# Fitting a minibinder to a DUF1572 family protein

How can one small protein satisfy a surface where charged and polar groups lie among aromatic rings and aliphatic side chains? Covering the nonpolar parts is usually favorable, but polar groups that lose their water need new partners. That is the problem posed by this site on a DUF1572 family protein.

Target sequence: MTVADDFLQASRRFLVDEYPRKIQRAVVGMSEVDLWWRPNDVSNSVGNLLLHLAGNVRQWVVHGLGGRPDVRRRAEEFARNGGLSAAEALTVLRRATDDADAVLAGLDPARLEEDLEIQGLAVRGLDALYHVVEHFSMHTGQILYLAKMRSGTDLGFYVVDEEGKVVDTRW

The starting binder, 70 residues long: MRRPTLDTIREAARELYRLQPDGSAANAEVAEEVDRRLEDLTESWQAARARGEADAEETELLARILMDFF

Computed backbone of the complex, before any changes:
Amino acid sequence: MTVADDFLQASRRFLVDEYPRKIQRAVVGMSEVDLWWRPNDVSNSVGNLLLHLAGNVRQWVVHGLGGRPDVRRRAEEFARNGGLSAAEALTVLRRATDDADAVLAGLDPARLEEDLEIQGLAVRGLDALYHVVEHFSMHTGQILYLAKMRSGTDLGFYVVDEEGKVVDTRW
Amino acid sequence: MRRPTLDTIREAARELYRLQPDGSAANAEVAEEVDRRLEDLTESWQAARARGEADAEETELLARILMDFF
Repeated sequence: MTVADDFLQASRRFLVDEYPRKIQRAVVGMSEVDLWWRPNDVSNSVGNLLLHLAGNVRQWVVHGLGGRPDVRRRAEEFARNGGLSAAEALTVLRRATDDADAVLAGLDPARLEEDLEIQGLAVRGLDALYHVVEHFSMHTGQILYLAKMRSGTDLGFYVVDEEGKVVDTRW
Repeated sequence: MRRPTLDTIREAARELYRLQPDGSAANAEVAEEVDRRLEDLTESWQAARARGEADAEETELLARILMDFF
């Protein structure tokens, strides 16, 4: 198995399994209010970041490596302030990562050394895929942190009893 | 018209990093401004590429900028 094969397989594992699993666990229970909450005027919500990850994956993998049309409208990823539930936003992301996985599963490793065209610029396939994985990792960290900020005010750091009342910690 | 120099591309990149320091836009208006600036930069570069004048180092820098913001 070549380094290129290992890189493709690792990329698929991160994009389809490891990062989405962490995101799903953190996001699935979020109310729509928390999903679209912004910490301040210069920071994004979890909802925006989920749409942004889906847009990036579609543009760079599905379009760039897979050859499907580039339909990304990046500004719309940051404009939305509501109108999707956590389940709906996770579905948008899952559809993008599933489509990307199908591309990567069928990808000739030689494509990693070939130039792609994304937004009119030549990009090596290896650099494009590395960018997608790195970008996904960074925003996964932001999503988890934001989710913990909202969950921590509701549930995440307390033991609750059968009635849902907060009980004291074991400290 | 002259293609952008490497220094001009680097200056444009510094302004883009100021607008999107963490790889995501703060809001739709910032995202639109970043998109517009990148489009202007890539259009002038693509014109140079079509004439066979694109430099390998400029090409690499523009690809890196694209990856940093999109």

Every structure and binding verdict here comes from computation, not experiment. Each mutant is made from, and compared with, the best design so far, called the parent.

## The central loop and the C-terminus

Would A28Y+F70V be expected to tighten or loosen the binder's grip on the target?

Result: Neither, likely. In the binder's second helix, A28 touches target A79, and tyrosine extends that contact to A75 and E76. At the binder's C-terminus, valine trades the ring's packing against target R74 for W60, keeping the Q119 contact and the backbone hydrogen bonds to N56 and R72. Binder L66 loses touch with target I118. The replacements may be harmless or may offset each other, and neither is kept.

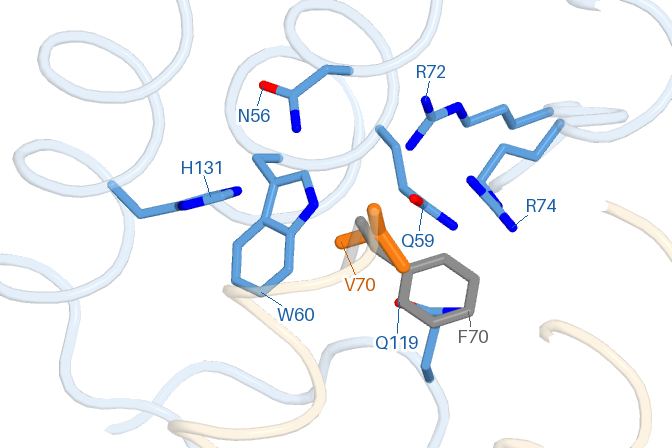
F70V is shown with the old side chain gray, the new one orange and target residues blue, including W60, R74 and Q119. The close-ups each come from a single predicted structure, whose polar contacts are dashed; the text goes by what most predictions agree on, which may be fewer bonds.

Following Q20E+F70L, how does predicted binding compare with the parent's?

Result: It is far better. In the central loop, between the binder's first two helices, Q20 hydrogen-bonds to target R74, and negatively charged glutamate makes this a salt bridge. L70 leaves R74 to settle against target Q59 and W60, retaining Q119. Binder G23 gains a backbone hydrogen bond to R74 as binder A31 loses one. Both charge pairing and a better nonpolar fit are plausible causes, but this mutant cannot separate them. Both replacements enter the new parent.

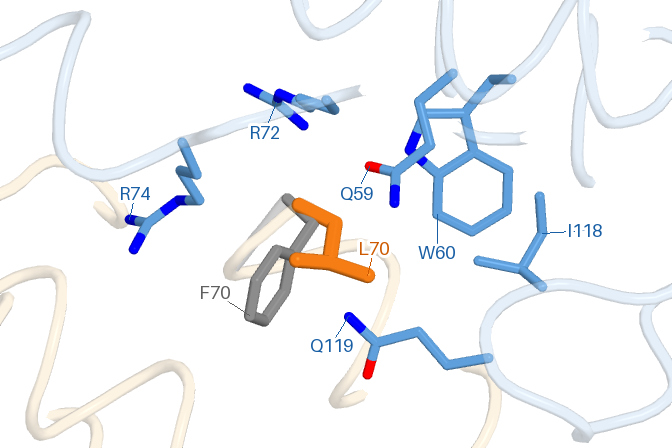
F70L is shown among target Q59, W60, R74 and Q119.

Is S24I a predicted gain, a loss or neutral for binding?

Result: Neutral. In the parent's loop, S24 hydrogen-bonds to target N44 and rests against F78. Isoleucine keeps F78 and reaches target H52, but has no hydroxyl for N44, and the bond from binder G23 to target R74 also disappears. Added packing may roughly repay the lost hydrogen bonds. Serine stays.

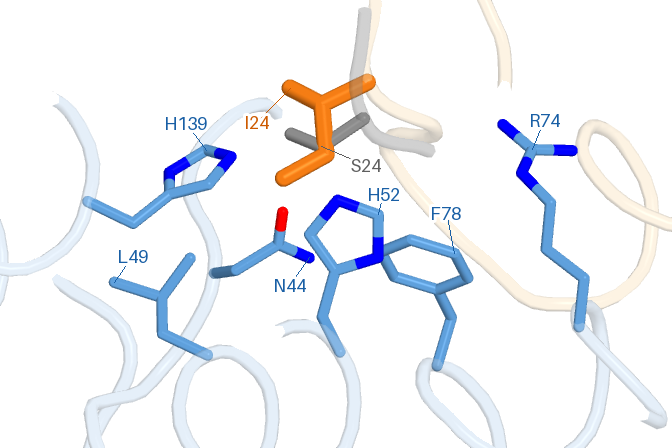
S24I is shown with target N44, H52 and F78.

Which tag fits the modelled binding of L70Y: better, worse or tie?

Result: Worse. The terminal tyrosine adds a backbone hydrogen bond to target W60 and touches R74, while giving up Q59. A large, rigid ring may suit this spot less well than branched leucine, even with an extra hydrogen bond. Leucine stays.

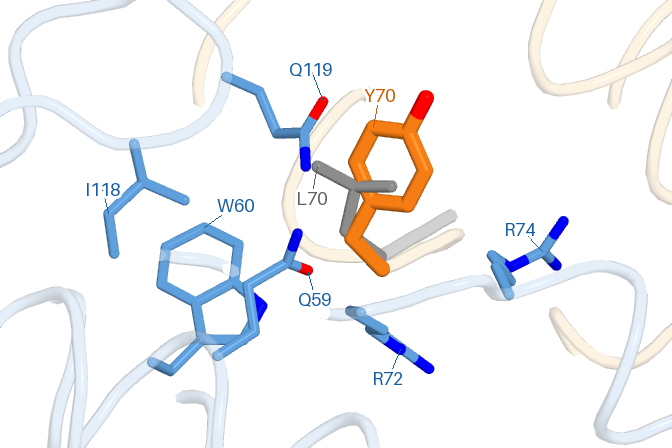
L70Y is shown with target Q59, W60, R72 and R74.

Is the computed binding of A26G+W45Y stronger or weaker?

Result: Weaker, by a large margin. Glycine preserves the loop's backbone hydrogen bond to target R38 but lacks the methyl group that met V42. In the second helix, Y45 keeps tryptophan's contact with target L121, adds G120 and hydrogen-bonds to the A122 backbone. New contacts appear elsewhere, yet binder E32, D35 and L62 lose their packing against target A75, R74 and L121, respectively. The pair is dropped, with the blame undivided.

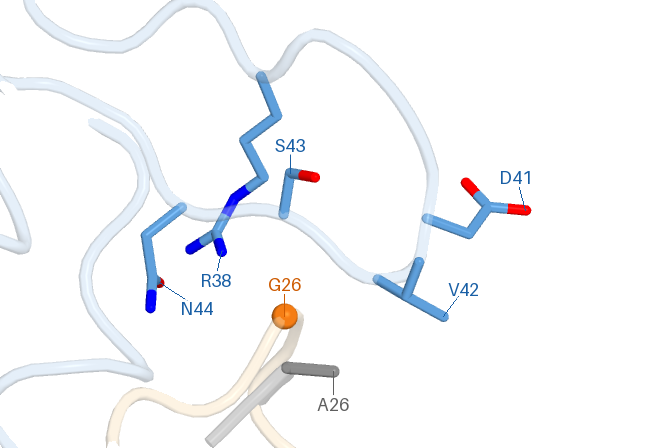
The A26G replacement of this pair is shown with target R38, V42 and N44.

Would A26G alone tighten or loosen the predicted grip?

Result: Loosen it. The contact with target V42 vanishes again, and binder S24 loses its hydrogen bond to target N44. Alanine probably both supplies packing and restrains the loop, so it remains. This loss is smaller than the pair's, suggesting that W45Y adds a cost, at least alongside glycine.

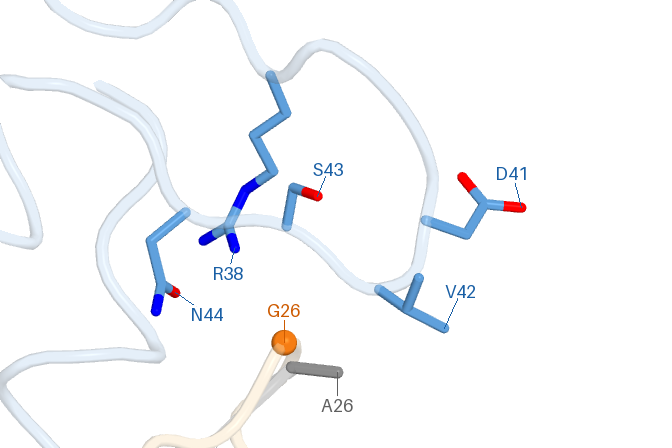
A26G is shown beside target R38, D41, V42 and N44.

After E20H, how is the binder expected to compare with the parent?

Result: Its predicted binding is far worse. Histidine still hydrogen-bonds to target R74, but, being mostly uncharged at neutral pH, offers no salt bridge. Nearby, binder G23 loses its bond to R74, and binder S24 comes away from target F78. This single replacement suggests that the negative charge matters and helps position the loop. Glutamate stays.

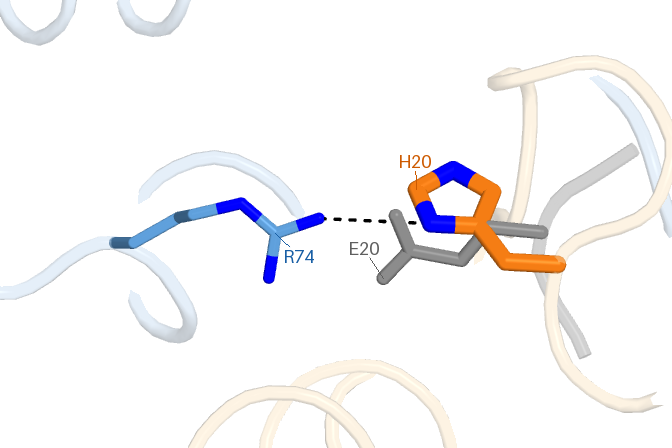
E20H is shown with target R74.

Should A26L+R49T be labelled a gain, a loss or neutral in the prediction?

Result: Loss. Leucine still meets target V42, but the loop's backbone bond to target R38 is gone, perhaps because the larger side chain displaces the main chain. In the second helix, R49 only grazes target E117, and threonine finds no lasting partner. The contacts point toward position 26 without isolating it, and neither replacement is kept.

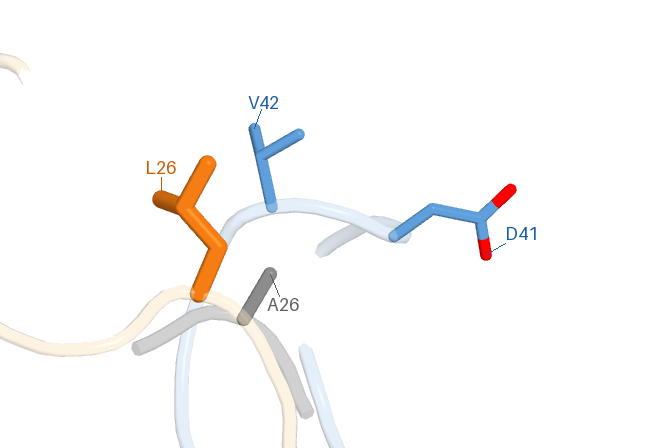
A26L is shown next to target D41 and V42.

Does L70M come out better, worse or tied in computed binding?

Result: Worse. Methionine keeps the terminal backbone bonds and the contact with target W60, but leaves Q59 and Q119 for R74. Binder G23 also loses its bond to R74. Since both methionine and tyrosine fall short of leucine, shape seems to count here as well as hydrophobicity. The parent stands.

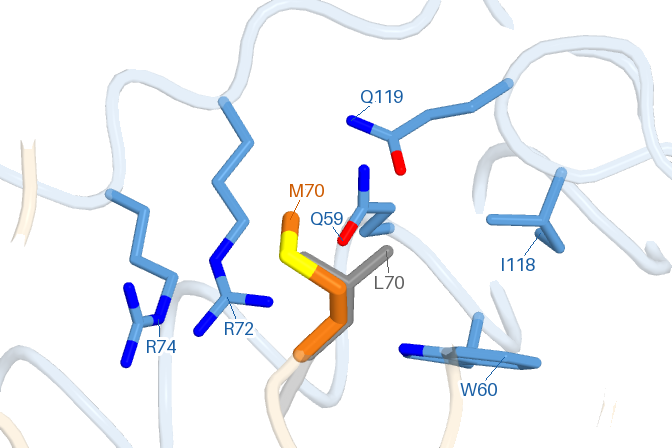
L70M is shown among target Q59, W60, R74 and Q119.

## The helices and their adjoining loops

Which word suits the predicted binding of E20Y+A28I, stronger or weaker?

Result: Much weaker. The mutant cannot be placed reliably on the target, so there are no new contacts to interpret. Tyrosine removes the loop charge that paired with target R74, while isoleucine enlarges the helix residue beside target A79. Harm from the lost charge would agree with E20H, but A28I may contribute. Both are discarded.

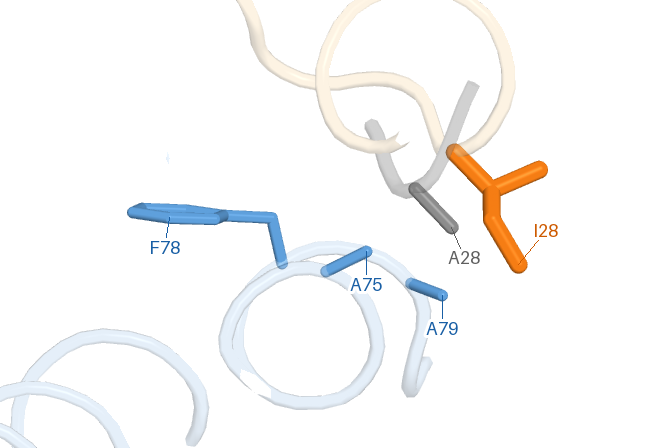
A28I is shown with target A75, F78 and A79.

Would D35N tighten or loosen the modelled hold on the target?

Result: Loosen it. From the second helix, D35 lies against target R74 and forms a salt bridge with it. Asparagine, nearly the same size but neutral, merely brushes target R74 and A75. That similarity in size makes charge the likely explanation: this arginine appears to favor acidic partners from both loop and helix. Aspartate stays.

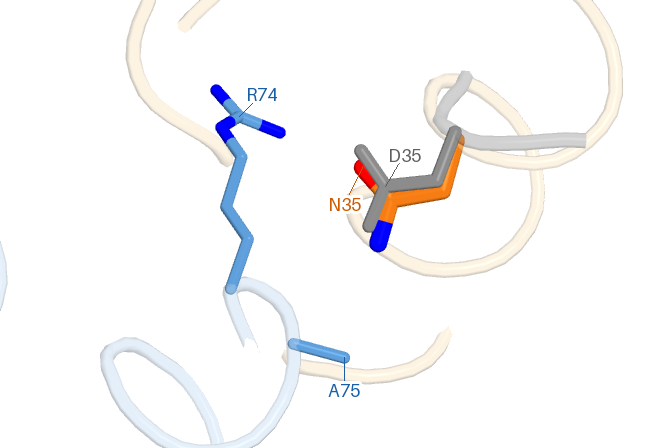
D35N is shown beside target R74 and A75.

With Q46L, how does expected binding compare with the parent's?

Result: It is comparable. Farther along the second helix, Q46 skims target Q119 and G120, whereas leucine rests against G120. A glycine offers little nonpolar surface to bury, which may explain the lack of benefit. The replacement is not carried forward.

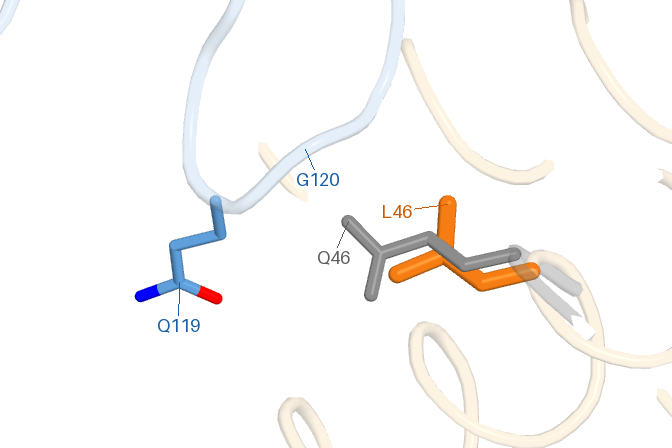
Q46L is shown with target Q119 and G120.

Does G23Q+T59L count as a computed gain, a loss or neutral?

Result: Neutral. Loop position 23 exchanges its backbone bond to target R74 for bonds to H52 and H139, and glutamine reaches target H135 and M138. In the third helix, leucine turns threonine's marginal contact with target L121 into real packing. The longer list of contacts does not explain the tie, and the parent is unchanged.

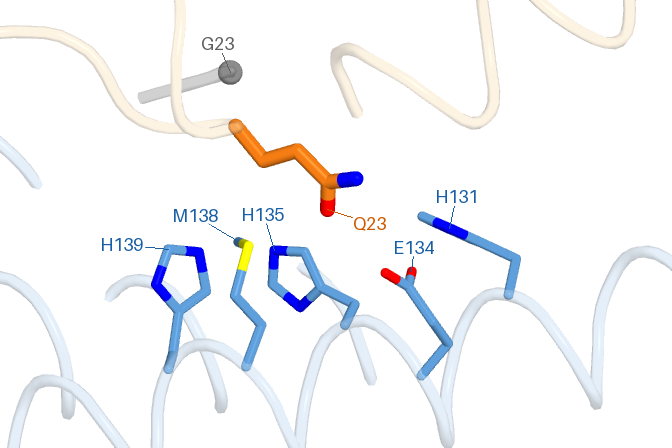
G23Q is shown with target H135, M138 and H139.

Better, worse or tie: what is the prediction for N27S+D55T?

Result: Tie. Both positions lie in binder loops. Residue 27 only grazes target F78 as either asparagine or serine, and residue 55 has no persistent target contact in either form. These polar exchanges probably change too little at the interface to matter, and neither is kept.

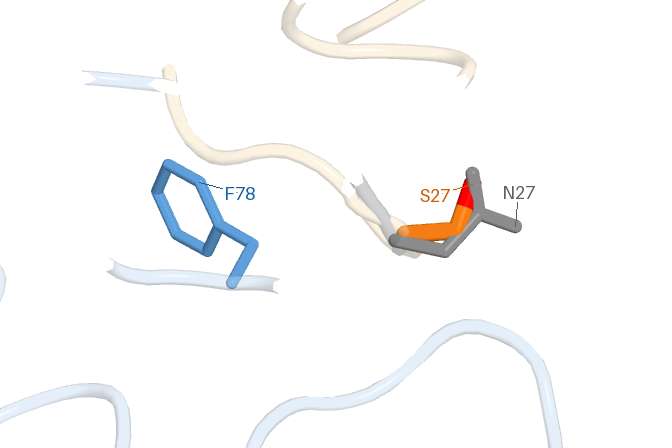
N27S is shown near target F78.

Is binding predicted to be stronger or weaker with A28G?

Result: Stronger. At the start of the second helix, alanine's contact with target A79 gives way to a hydrogen bond between the backbones of binder G28 and target F78. Binder D35 also gains a hydrogen bond to the backbone of target A75. Glycine usually costs helix stability, but here it may permit a closer main-chain approach. Because the tyrosine-containing pair tied earlier, a simple lack of room is a less convincing explanation. A28G joins the parent.

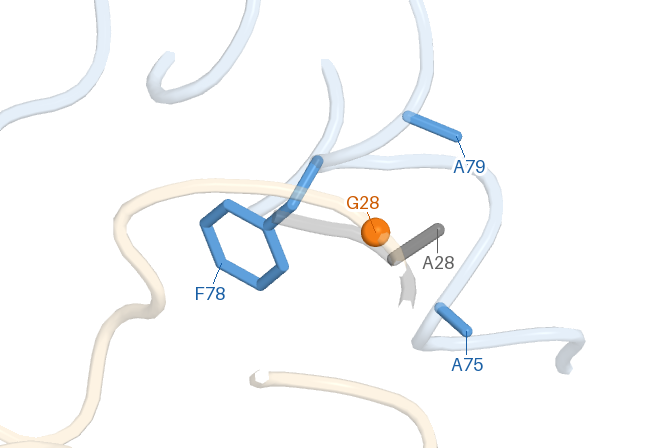
A28G is shown with target A75, F78 and A79.

Would A13L be expected to tighten or loosen the grip?

Result: Loosen it greatly. Position 13 lies in the first helix, where neither side chain makes lasting contact with the target. The only new contact, between binder M67 and target V123, does not explain the loss. Leucine might disturb the packing of the binder's own helices, but that is conjecture. Alanine stays.

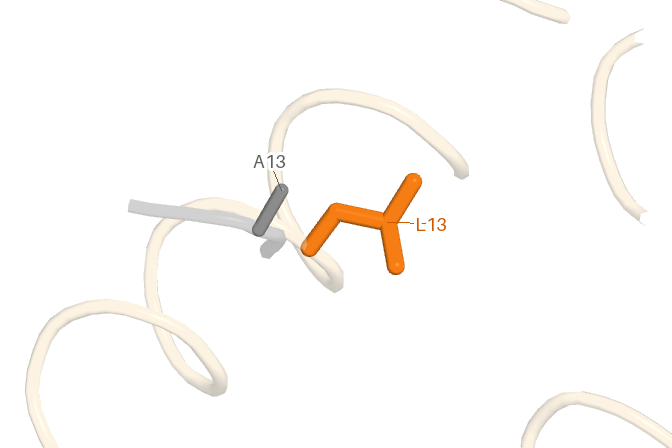
A13L is shown with no target residue near enough to draw.

## The whole interface

The best design carries Q20E+A28G+F70L. Its predicted binding is far better than the starting design's, and its interface is modelled with confidence.

Final sequence: MRRPTLDTIREAARELYRLEPDGSAANGEVAEEVDRRLEDLTESWQAARARGEADAEETELLARILMDFL

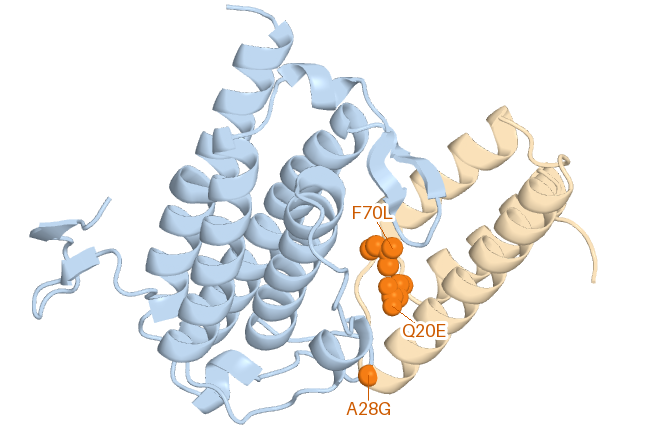
The final complex is shown with the target pale blue, the binder pale orange and the side chains that differ from the start as orange spheres.

So what does this target want? The predictions favor acidic side chains at binder positions 20 and 35, both paired with target R74, which also bonds to the backbones of binder G23 and F69. They favor alanine at 26, touching target V42 while its backbone reaches R38, and glycine at 28, bonded to the backbone of target F78. At 70, leucine against target W60 and Q119 is preferred to tyrosine or methionine.

The modelled interface also rests on hydrophobic binder residues: W45, L62 and L66 surround target L121, and M67 meets target W60 and H131, although none is tested alone.

The predictions argue against neutralizing either acid, removing the methyl group at 26 or putting leucine at 13, and more tentatively against leucine at 26 or tyrosine at 45. Extra packing at 24 or 46 brings no computed benefit. What they reward appears to be matched charge, a close backbone fit and nonpolar side chains of suitable shape.